# A helical minibinder against a YjbQ family protein

The binder covers a patch of β-strands and neighbouring loops on its target, a YjbQ family protein. It is 74 residues long and meets this surface with its second and third helices.

Target sequence: MPDAFTTRVLSLATGSAERVADITGDCESFLRDAASGRDGLLNVFVPHATAGIAIIETGAGSDDDLLSALHTLLPADDRWQHRHGSPGHGRDHVLPAFVPPHATLPVIAGRLELGTWQSVCLVDTNRDNPDRRVRLSFLG

Starting binder: GISVSNFPSLPPEDLEFVRELRESLPANDHEFHELFMRVAAIIQRLERDGHPEQARALIRLFLRVALAFQRRQQ

Predicted starting complex, target first:
């Protein structure tokens, strides 16, 4: 009997550059094992104050547009009172107000209910930590 | 449908939570995440205590909440 709750940590090397990483494939690979065709829920959680989860299109420039918009709203300069890390790092602690660190999505017959132009993405603006952990959990 | 009577092994505070889960939707994604975390904890206890049928009932209830929440956001 499969457990009703299954969880796994995904480790991503994000390097020193800001990025939007499409993790839809990793989510579906996890669900192939954890859901085994069942209905339930996927929870995606980033246990880092300076990264978040977005459901966006990738591969057509929207990921670059997201980073450009975040630079406009959250400039990486000296204006921030939070001053740990690199210059401008303080804006990374405001990111969760715009891109939350979690998403919870229905799973039907073992598959995510995503629209054609939707991907599950890690948004990482932190340049001081080259690795991120994303926790994937299935309740089913 | 699914009601608090489907959960005879839950303590009163969890029964109240189930009642609230049936009656309202979370206001935003943060509240929905908090619901997920609490449901997951209750499920793990129900399985540990030998009540997988009650765990399954709670998951089905929560999935309905999730689908309704998703529709509202469209």
């Amino acid at each position: 009997m499969p457990d009703a709750f299954t969880t796994r940590v995904l480790s991503l090397a994000t390097g020193s550059a800001e990025r939007v990483a499409d993790i839809t494939g990793d989510c579906e690979s996890f669900l192939r094992d954890a859901a085994s065709g069942r209905d339930g829920l996927l929870n995606v959680f980033v246990p880092h104050a300076t990264a978040g989860i977005a459901i966006i299109e990738t591969g057509a420039g929207s990921d670059d547009d997201l980073l450009s918009a975040l630079h406009t709203l959250l400039p990486a300069d000296d204006r921030w009172q939070h001053r740990h890390g690199s210059p401008g790092h303080g804006r990374d602690h405001v990111l969760p107000a715009f891109v939350p660190p979690h998403a919870t999505l229905p799973v039907i017959a073992g598959r995510l209910e995503l629209g054609t132009w939707q991907s599950v993405c890690l948004v990482d603006t932190n340049r001081d930590n080259p690795d991120r952990r994303v926790r994937l959990s299935f309740l089913g | 449908g699914i009601s608090v009577s489907n959960f005879p092994s839950l303590p009163p505070e969890d029964l109240e939570f189930v009642r609230e889960l049936r009656e309202s939707l979370p206001a935003n994604d943060h509240e929905f995440h908090e619901l997920f975390m609490r449901v997951a904890a209750i499920i793990q206890r129900l399985e540990r205590d030998g009540h997988p049928e009650q765990a399954r009932a709670l998951i089905r209830l929560f999935l309905r909440v999730a689908l309704a929440f998703q529709r509202r956001q469209q």

The target's strands present nonpolar Phe5, Leu41, Pro106 and Leu139 alongside polar Asn43, His102 and Thr104. Every structure and binding outcome here is predicted by computation, not measured. Each variant is made from, and compared with, the best design so far, called the parent.

1. His33Gln changes a helix 2 residue that hydrogen-bonds to target Asn43 and rests against His102. The swap is predicted to leave a weaker binder, and the parent stays. The variant cannot be placed reliably on the target. The histidine ring may combine hydrogen bonding and packing in a way that flexible glutamine cannot.

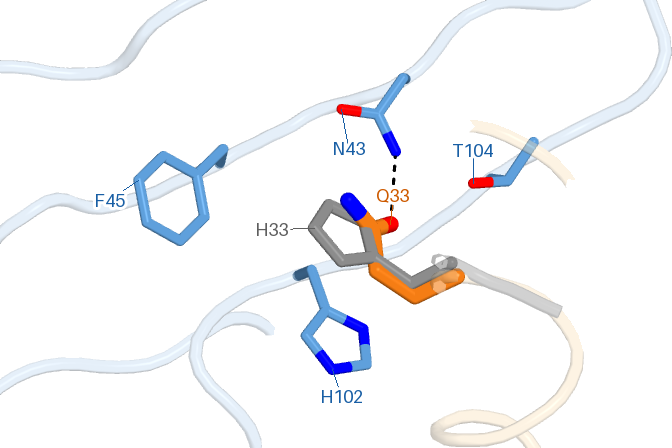
His33Gln, with the old side chain in gray, the new one in orange, and target Asn43, Phe45, His102 and Thr104 in blue. Only one of the repeated predictions is pictured each time, with dashes for its possible hydrogen bonds; the discussion ignores those that don't recur across predictions.

2. Gln70Trp replaces a helix 3 residue that touches target Pro106. Versus the parent, this variant is predicted to be much the stronger binder, and it becomes the new parent. Trp70 contacts target Leu41, Leu105 and Pro106, while binder Leu63 gains Leu41 and binder Leu67 loses Pro106. A largely nonpolar side chain probably suits this hydrophobic patch better than an amide.

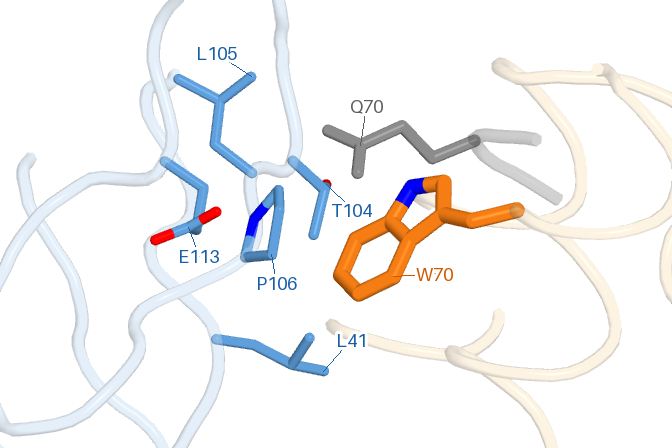
Gln70Trp beside target Leu41, Thr104, Leu105, Pro106 and Glu113.

3. Trp70Phe puts a smaller ring in place of the indole lying against target Leu41, Leu105 and Pro106. Introducing it increases predicted affinity, and the edit is carried forward. Phe70 has the same partners, so contacts alone do not explain the gain; a compact ring without a polar nitrogen may fit more easily.

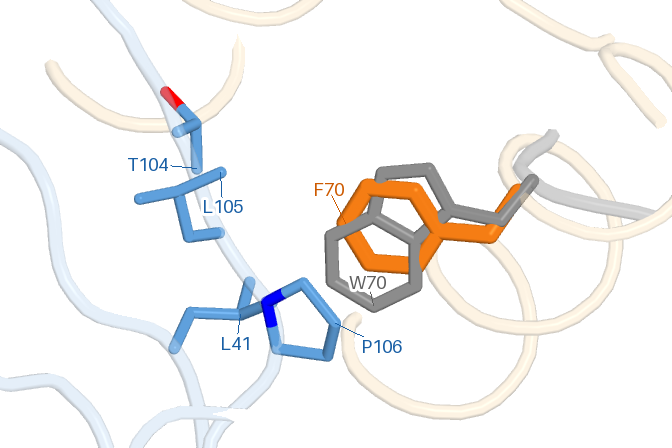
Trp70Phe beside target Leu41, Thr104, Leu105 and Pro106.

4. Ile59Arg alters a helix 3 residue that meets target Ala4, Leu139 and Gly140. Predicted affinity falls sharply, and the edit is dropped. No dependable model of the complex emerges. The likely cost is that of burying a long, charged side chain against mostly nonpolar neighbours.

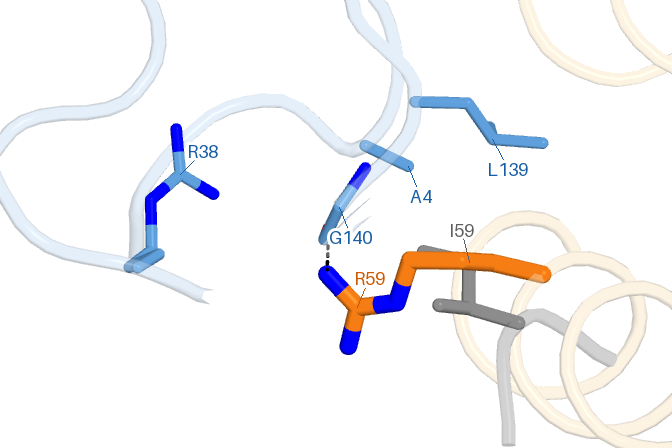
Ile59Arg with target Ala4, Arg38, Leu139 and Gly140.

5. Ile43Val shortens a helix 2 side chain that only grazes target Ala4, Phe5 and Leu139. This variant is expected to bind better and becomes the parent. Although smaller, Val43 makes steady contact with Leu139, perhaps because losing a carbon lets the helix settle against the strands.

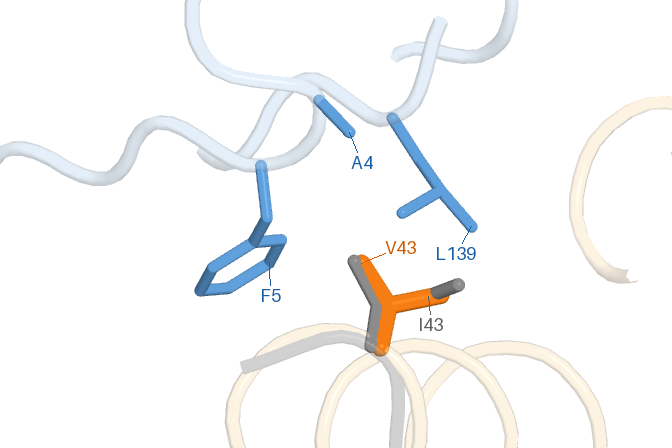
Ile43Val with target Ala4, Phe5 and Leu139.

6. Phe70Leu removes the binder ring that covers target Leu41, Leu105 and Pro106. Swapping in leucine gives a weaker binder in the prediction, so Phe70 stays. Leu70 retains only Pro106, suggesting that its short, branched shape is less able to follow this surface.

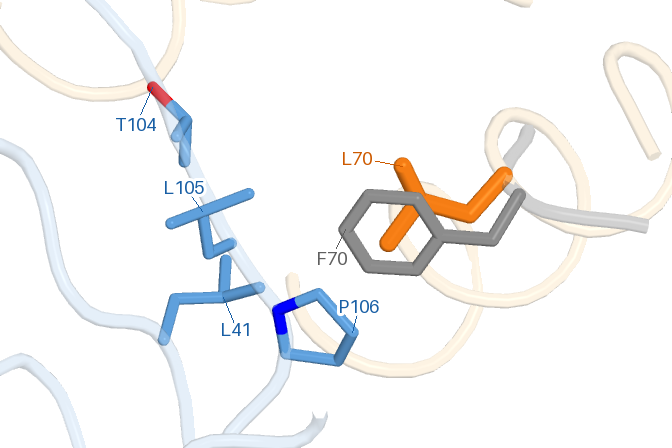
Phe70Leu near target Leu41, Thr104, Leu105 and Pro106.

7. Val39Lys and Ala66Leu come together. In the parent, Val39 on helix 2 touches target Leu139, and Ala66 on helix 3 touches target Leu41. Against that parent, the variant is computed to be a far weaker binder and is discarded. Its placement on the target is uncertain. Lysine may bury a charge and leucine may crowd the interface, but their effects cannot be separated.

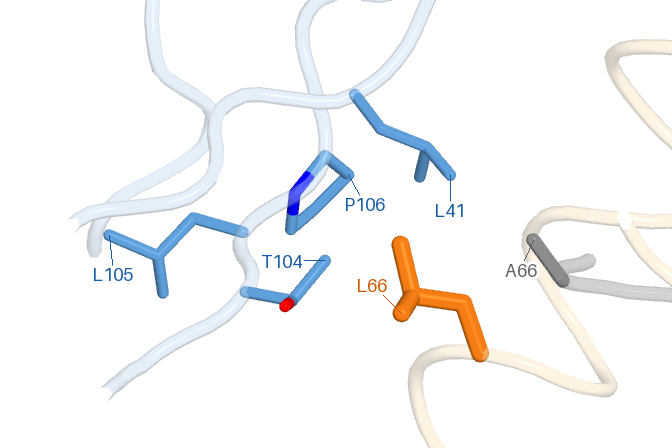
Ala66Leu near target Leu41, Thr104, Leu105 and Pro106.

8. His30Gln changes a helix 2 residue that just brushes target His102. Introducing it leaves predicted affinity essentially unchanged, and the parent is retained. Gln30 both rests against His102 and hydrogen-bonds to it. At the rim of an interface, such a bond may do little more than replace one with water.

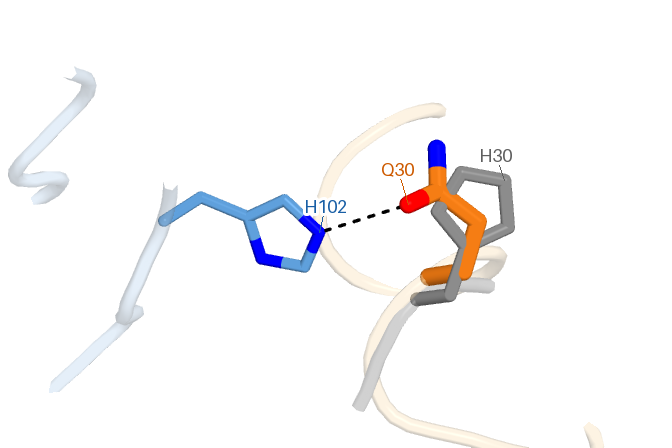
His30Gln beside target His102.

9. Ala40Ile enlarges a helix 2 residue whose methyl group meets target Phe5. Computed affinity drops steeply, so alanine stays. The modelling finds no convincing bound arrangement, plausibly because there is too little room beside Phe5 for a larger side chain.

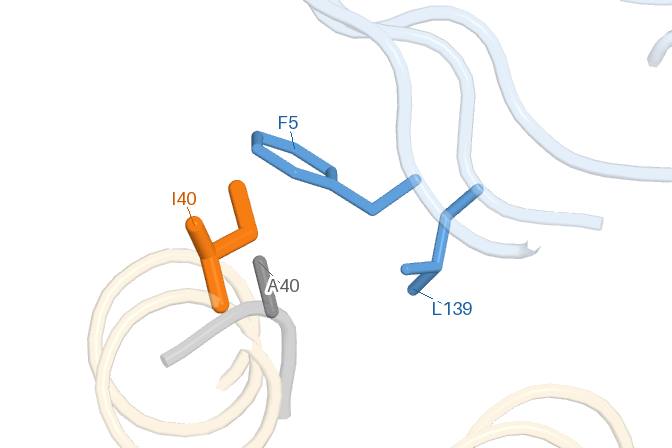
Ala40Ile with target Phe5 and Leu139.

10. Val43Leu lengthens a binder side chain in contact with target Leu139. This variant is expected to bind far worse and is set aside. Leu43 still touches Leu139, but binder Phe32 loses target Leu41, and binder Phe70 loses target Leu105. These distant losses suggest that extra bulk here shifts the way both helices sit.

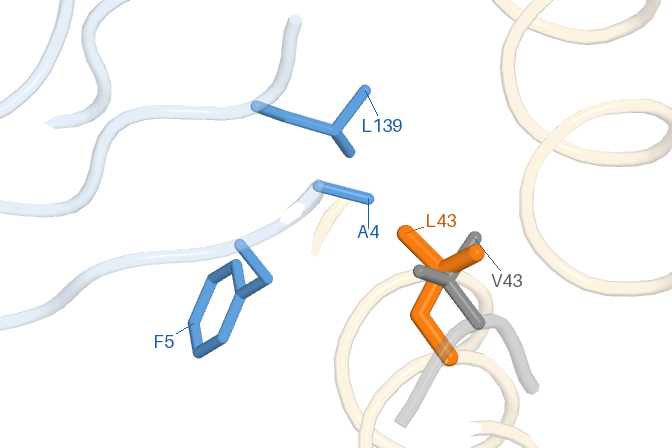
Val43Leu with target Ala4, Phe5 and Leu139.

11. Ala40Gln places a longer, polar side chain where the binder's alanine touches target Phe5. The swap is predicted to leave a much weaker binder and is not kept. Gln40 still contacts Phe5, so no lost partner accounts for the result. Since nonpolar isoleucine also fares badly, size is the likelier constraint.

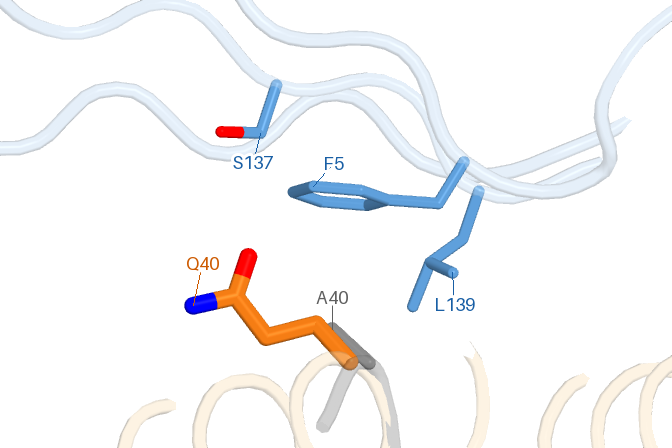
Ala40Gln with target Phe5, Ser137 and Leu139.

12. Glu47Gln and Phe62Met are paired. Glu47 on helix 2 lies near the like charge of target Asp3, and Phe62 on helix 3 contacts target Leu41 and Leu139. Versus the parent, the variant is predicted to be the weaker binder, and neither edit is kept. Gln47 touches Asp3 and hydrogen-bonds to the target backbone at Pro2 and Ala4, while Met62 keeps only Leu41. Other contacts rearrange: binder Leu63, for example, gains target Pro106 and Ile108, whereas binder Phe32 and Val39 lose Leu41 and Leu139, respectively. Lost packing may outweigh the relief of charge repulsion, although neither edit is tested alone.

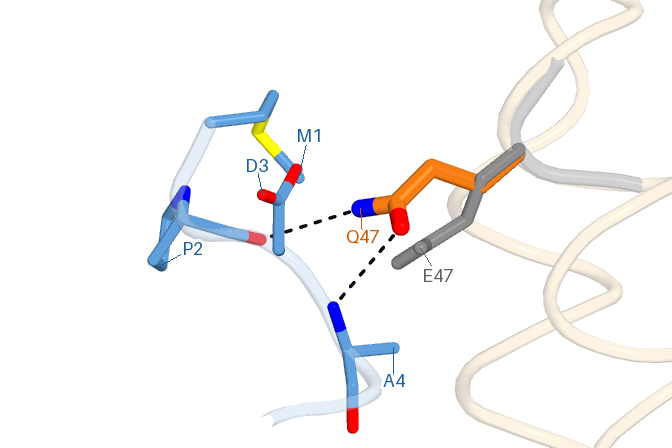
Glu47Gln near target Met1, Pro2, Asp3 and Ala4, with the old binder superimposed on the new pose.

13. Val43Ser puts a small polar residue where the binder meets target Leu139. Introducing it decreases predicted affinity, so valine remains. Ser43 makes no lasting contact with the target. The position appears to need enough nonpolar bulk to reach Leu139, but less than isoleucine or leucine brings.

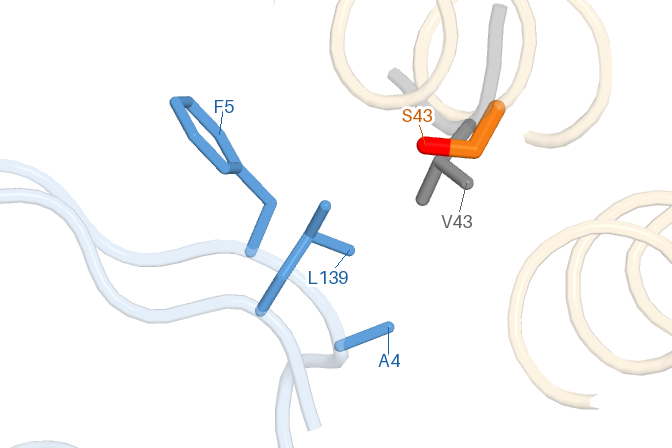
Val43Ser with target Ala4, Phe5 and Leu139.

14. Ile59Val and Leu67Arg both alter helix 3, where Ile59 touches target Ala4, Leu139 and Gly140, and Leu67 has no steady target partner. Predicted affinity rises, and both edits pass into the parent. Val59 keeps Leu139 and Gly140, Arg67 makes no consistent target contact, and binder Glu47 now lies against target Asp3 and Ala4. Valine may allow closer seating, and arginine may suit an exposed site, but neither can be credited separately.

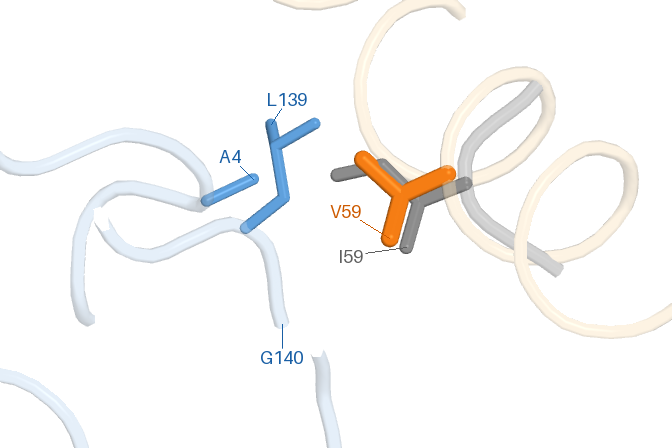
Ile59Val with target Ala4, Leu139 and Gly140.

15. Met37Thr replaces a helix 2 residue in marginal contact with target Asn43. This variant is expected to bind about as well as the parent, which stays. Thr37 has no regular partner on the target, suggesting that the methionine's light contact contributes little.

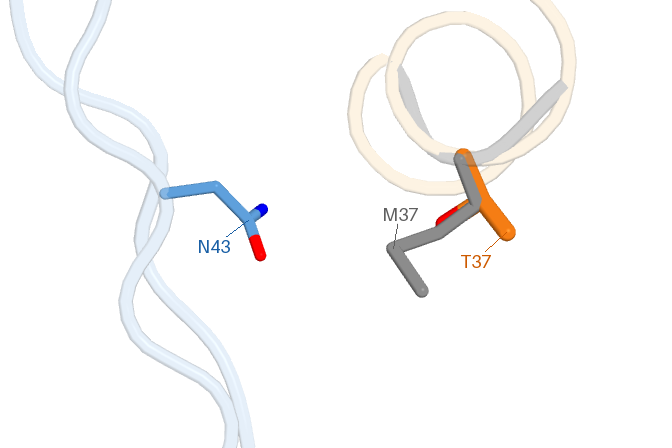
Met37Thr beside target Asn43.

16. Phe36Trp and Val43Ala enlarge one helix 2 residue and shrink another. Phe36 lies across target Leu41, Asn43, Ser137 and Leu139, and Val43 also meets Leu139. Swapping in the pair is predicted to leave a much weaker binder, and both are dropped. Trp36 adds target Thr104 to the old contacts, and binder Val59 gains Ala4. However, Ala43 disengages, and binder Phe32, His33 and Val39 lose target Leu41, Phe45 and Leu139, respectively. The indole may displace its neighbours while alanine leaves a gap; either could dominate.

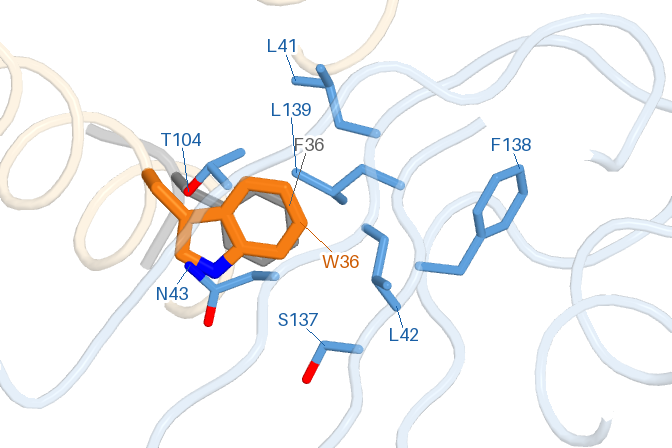
Phe36Trp among target residues including Leu41, Asn43, Thr104, Ser137 and Leu139.

17. Phe70Met substitutes a flexible chain for the binder ring on target Leu41, Leu105 and Pro106. Versus the parent, the variant is predicted to be about an equally good binder, and Phe70 is retained. Met70 contacts only Pro106, just as the less favorable leucine does, so contacts do not explain the difference. Unbranched methionine may adapt better to the surface.

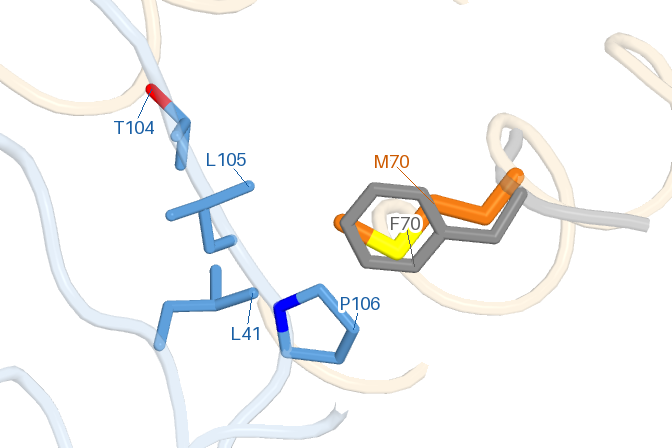
Phe70Met near target Leu41, Thr104, Leu105 and Pro106.

The best design overall is variant 14, which differs from the start by Ile43Val, Ile59Val, Leu67Arg and Gln70Phe. It is predicted to bind far better than the starting design, and its interface is modelled with confidence.

Final binder: GISVSNFPSLPPEDLEFVRELRESLPANDHEFHELFMRVAAIVQRLERDGHPEQARALVRLFLRVARAFFRRQQ

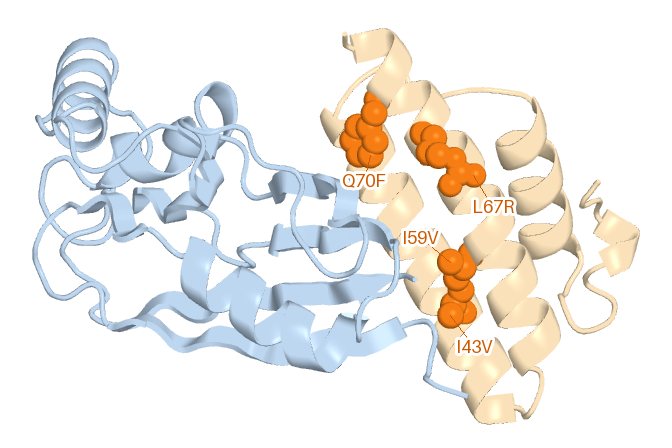
The final complex, with the target in pale blue, the binder in pale orange, and side chains that differ from the start as orange spheres.

The predictions favor a closely fitted nonpolar face over target Leu41 and Leu139, built from binder Phe32, Phe36 and Phe62 together with Val39, Leu63 and Ala66. Binder position 70 favors phenylalanine or methionine against target Pro106. Histidine is preferred to glutamine at binder position 33, where it hydrogen-bonds to target Asn43.

Toward target Phe5 and Leu139, the predictions favor small nonpolar binder residues: alanine at 40, valine at 43 and, on the evidence of a paired edit, valine at 59. Peripheral positions 30 and 37 tolerate the edits tried. The changes to avoid, by these predictions, are added bulk at 40 or 43, serine at 43, arginine at 59, and glutamine or leucine at 70.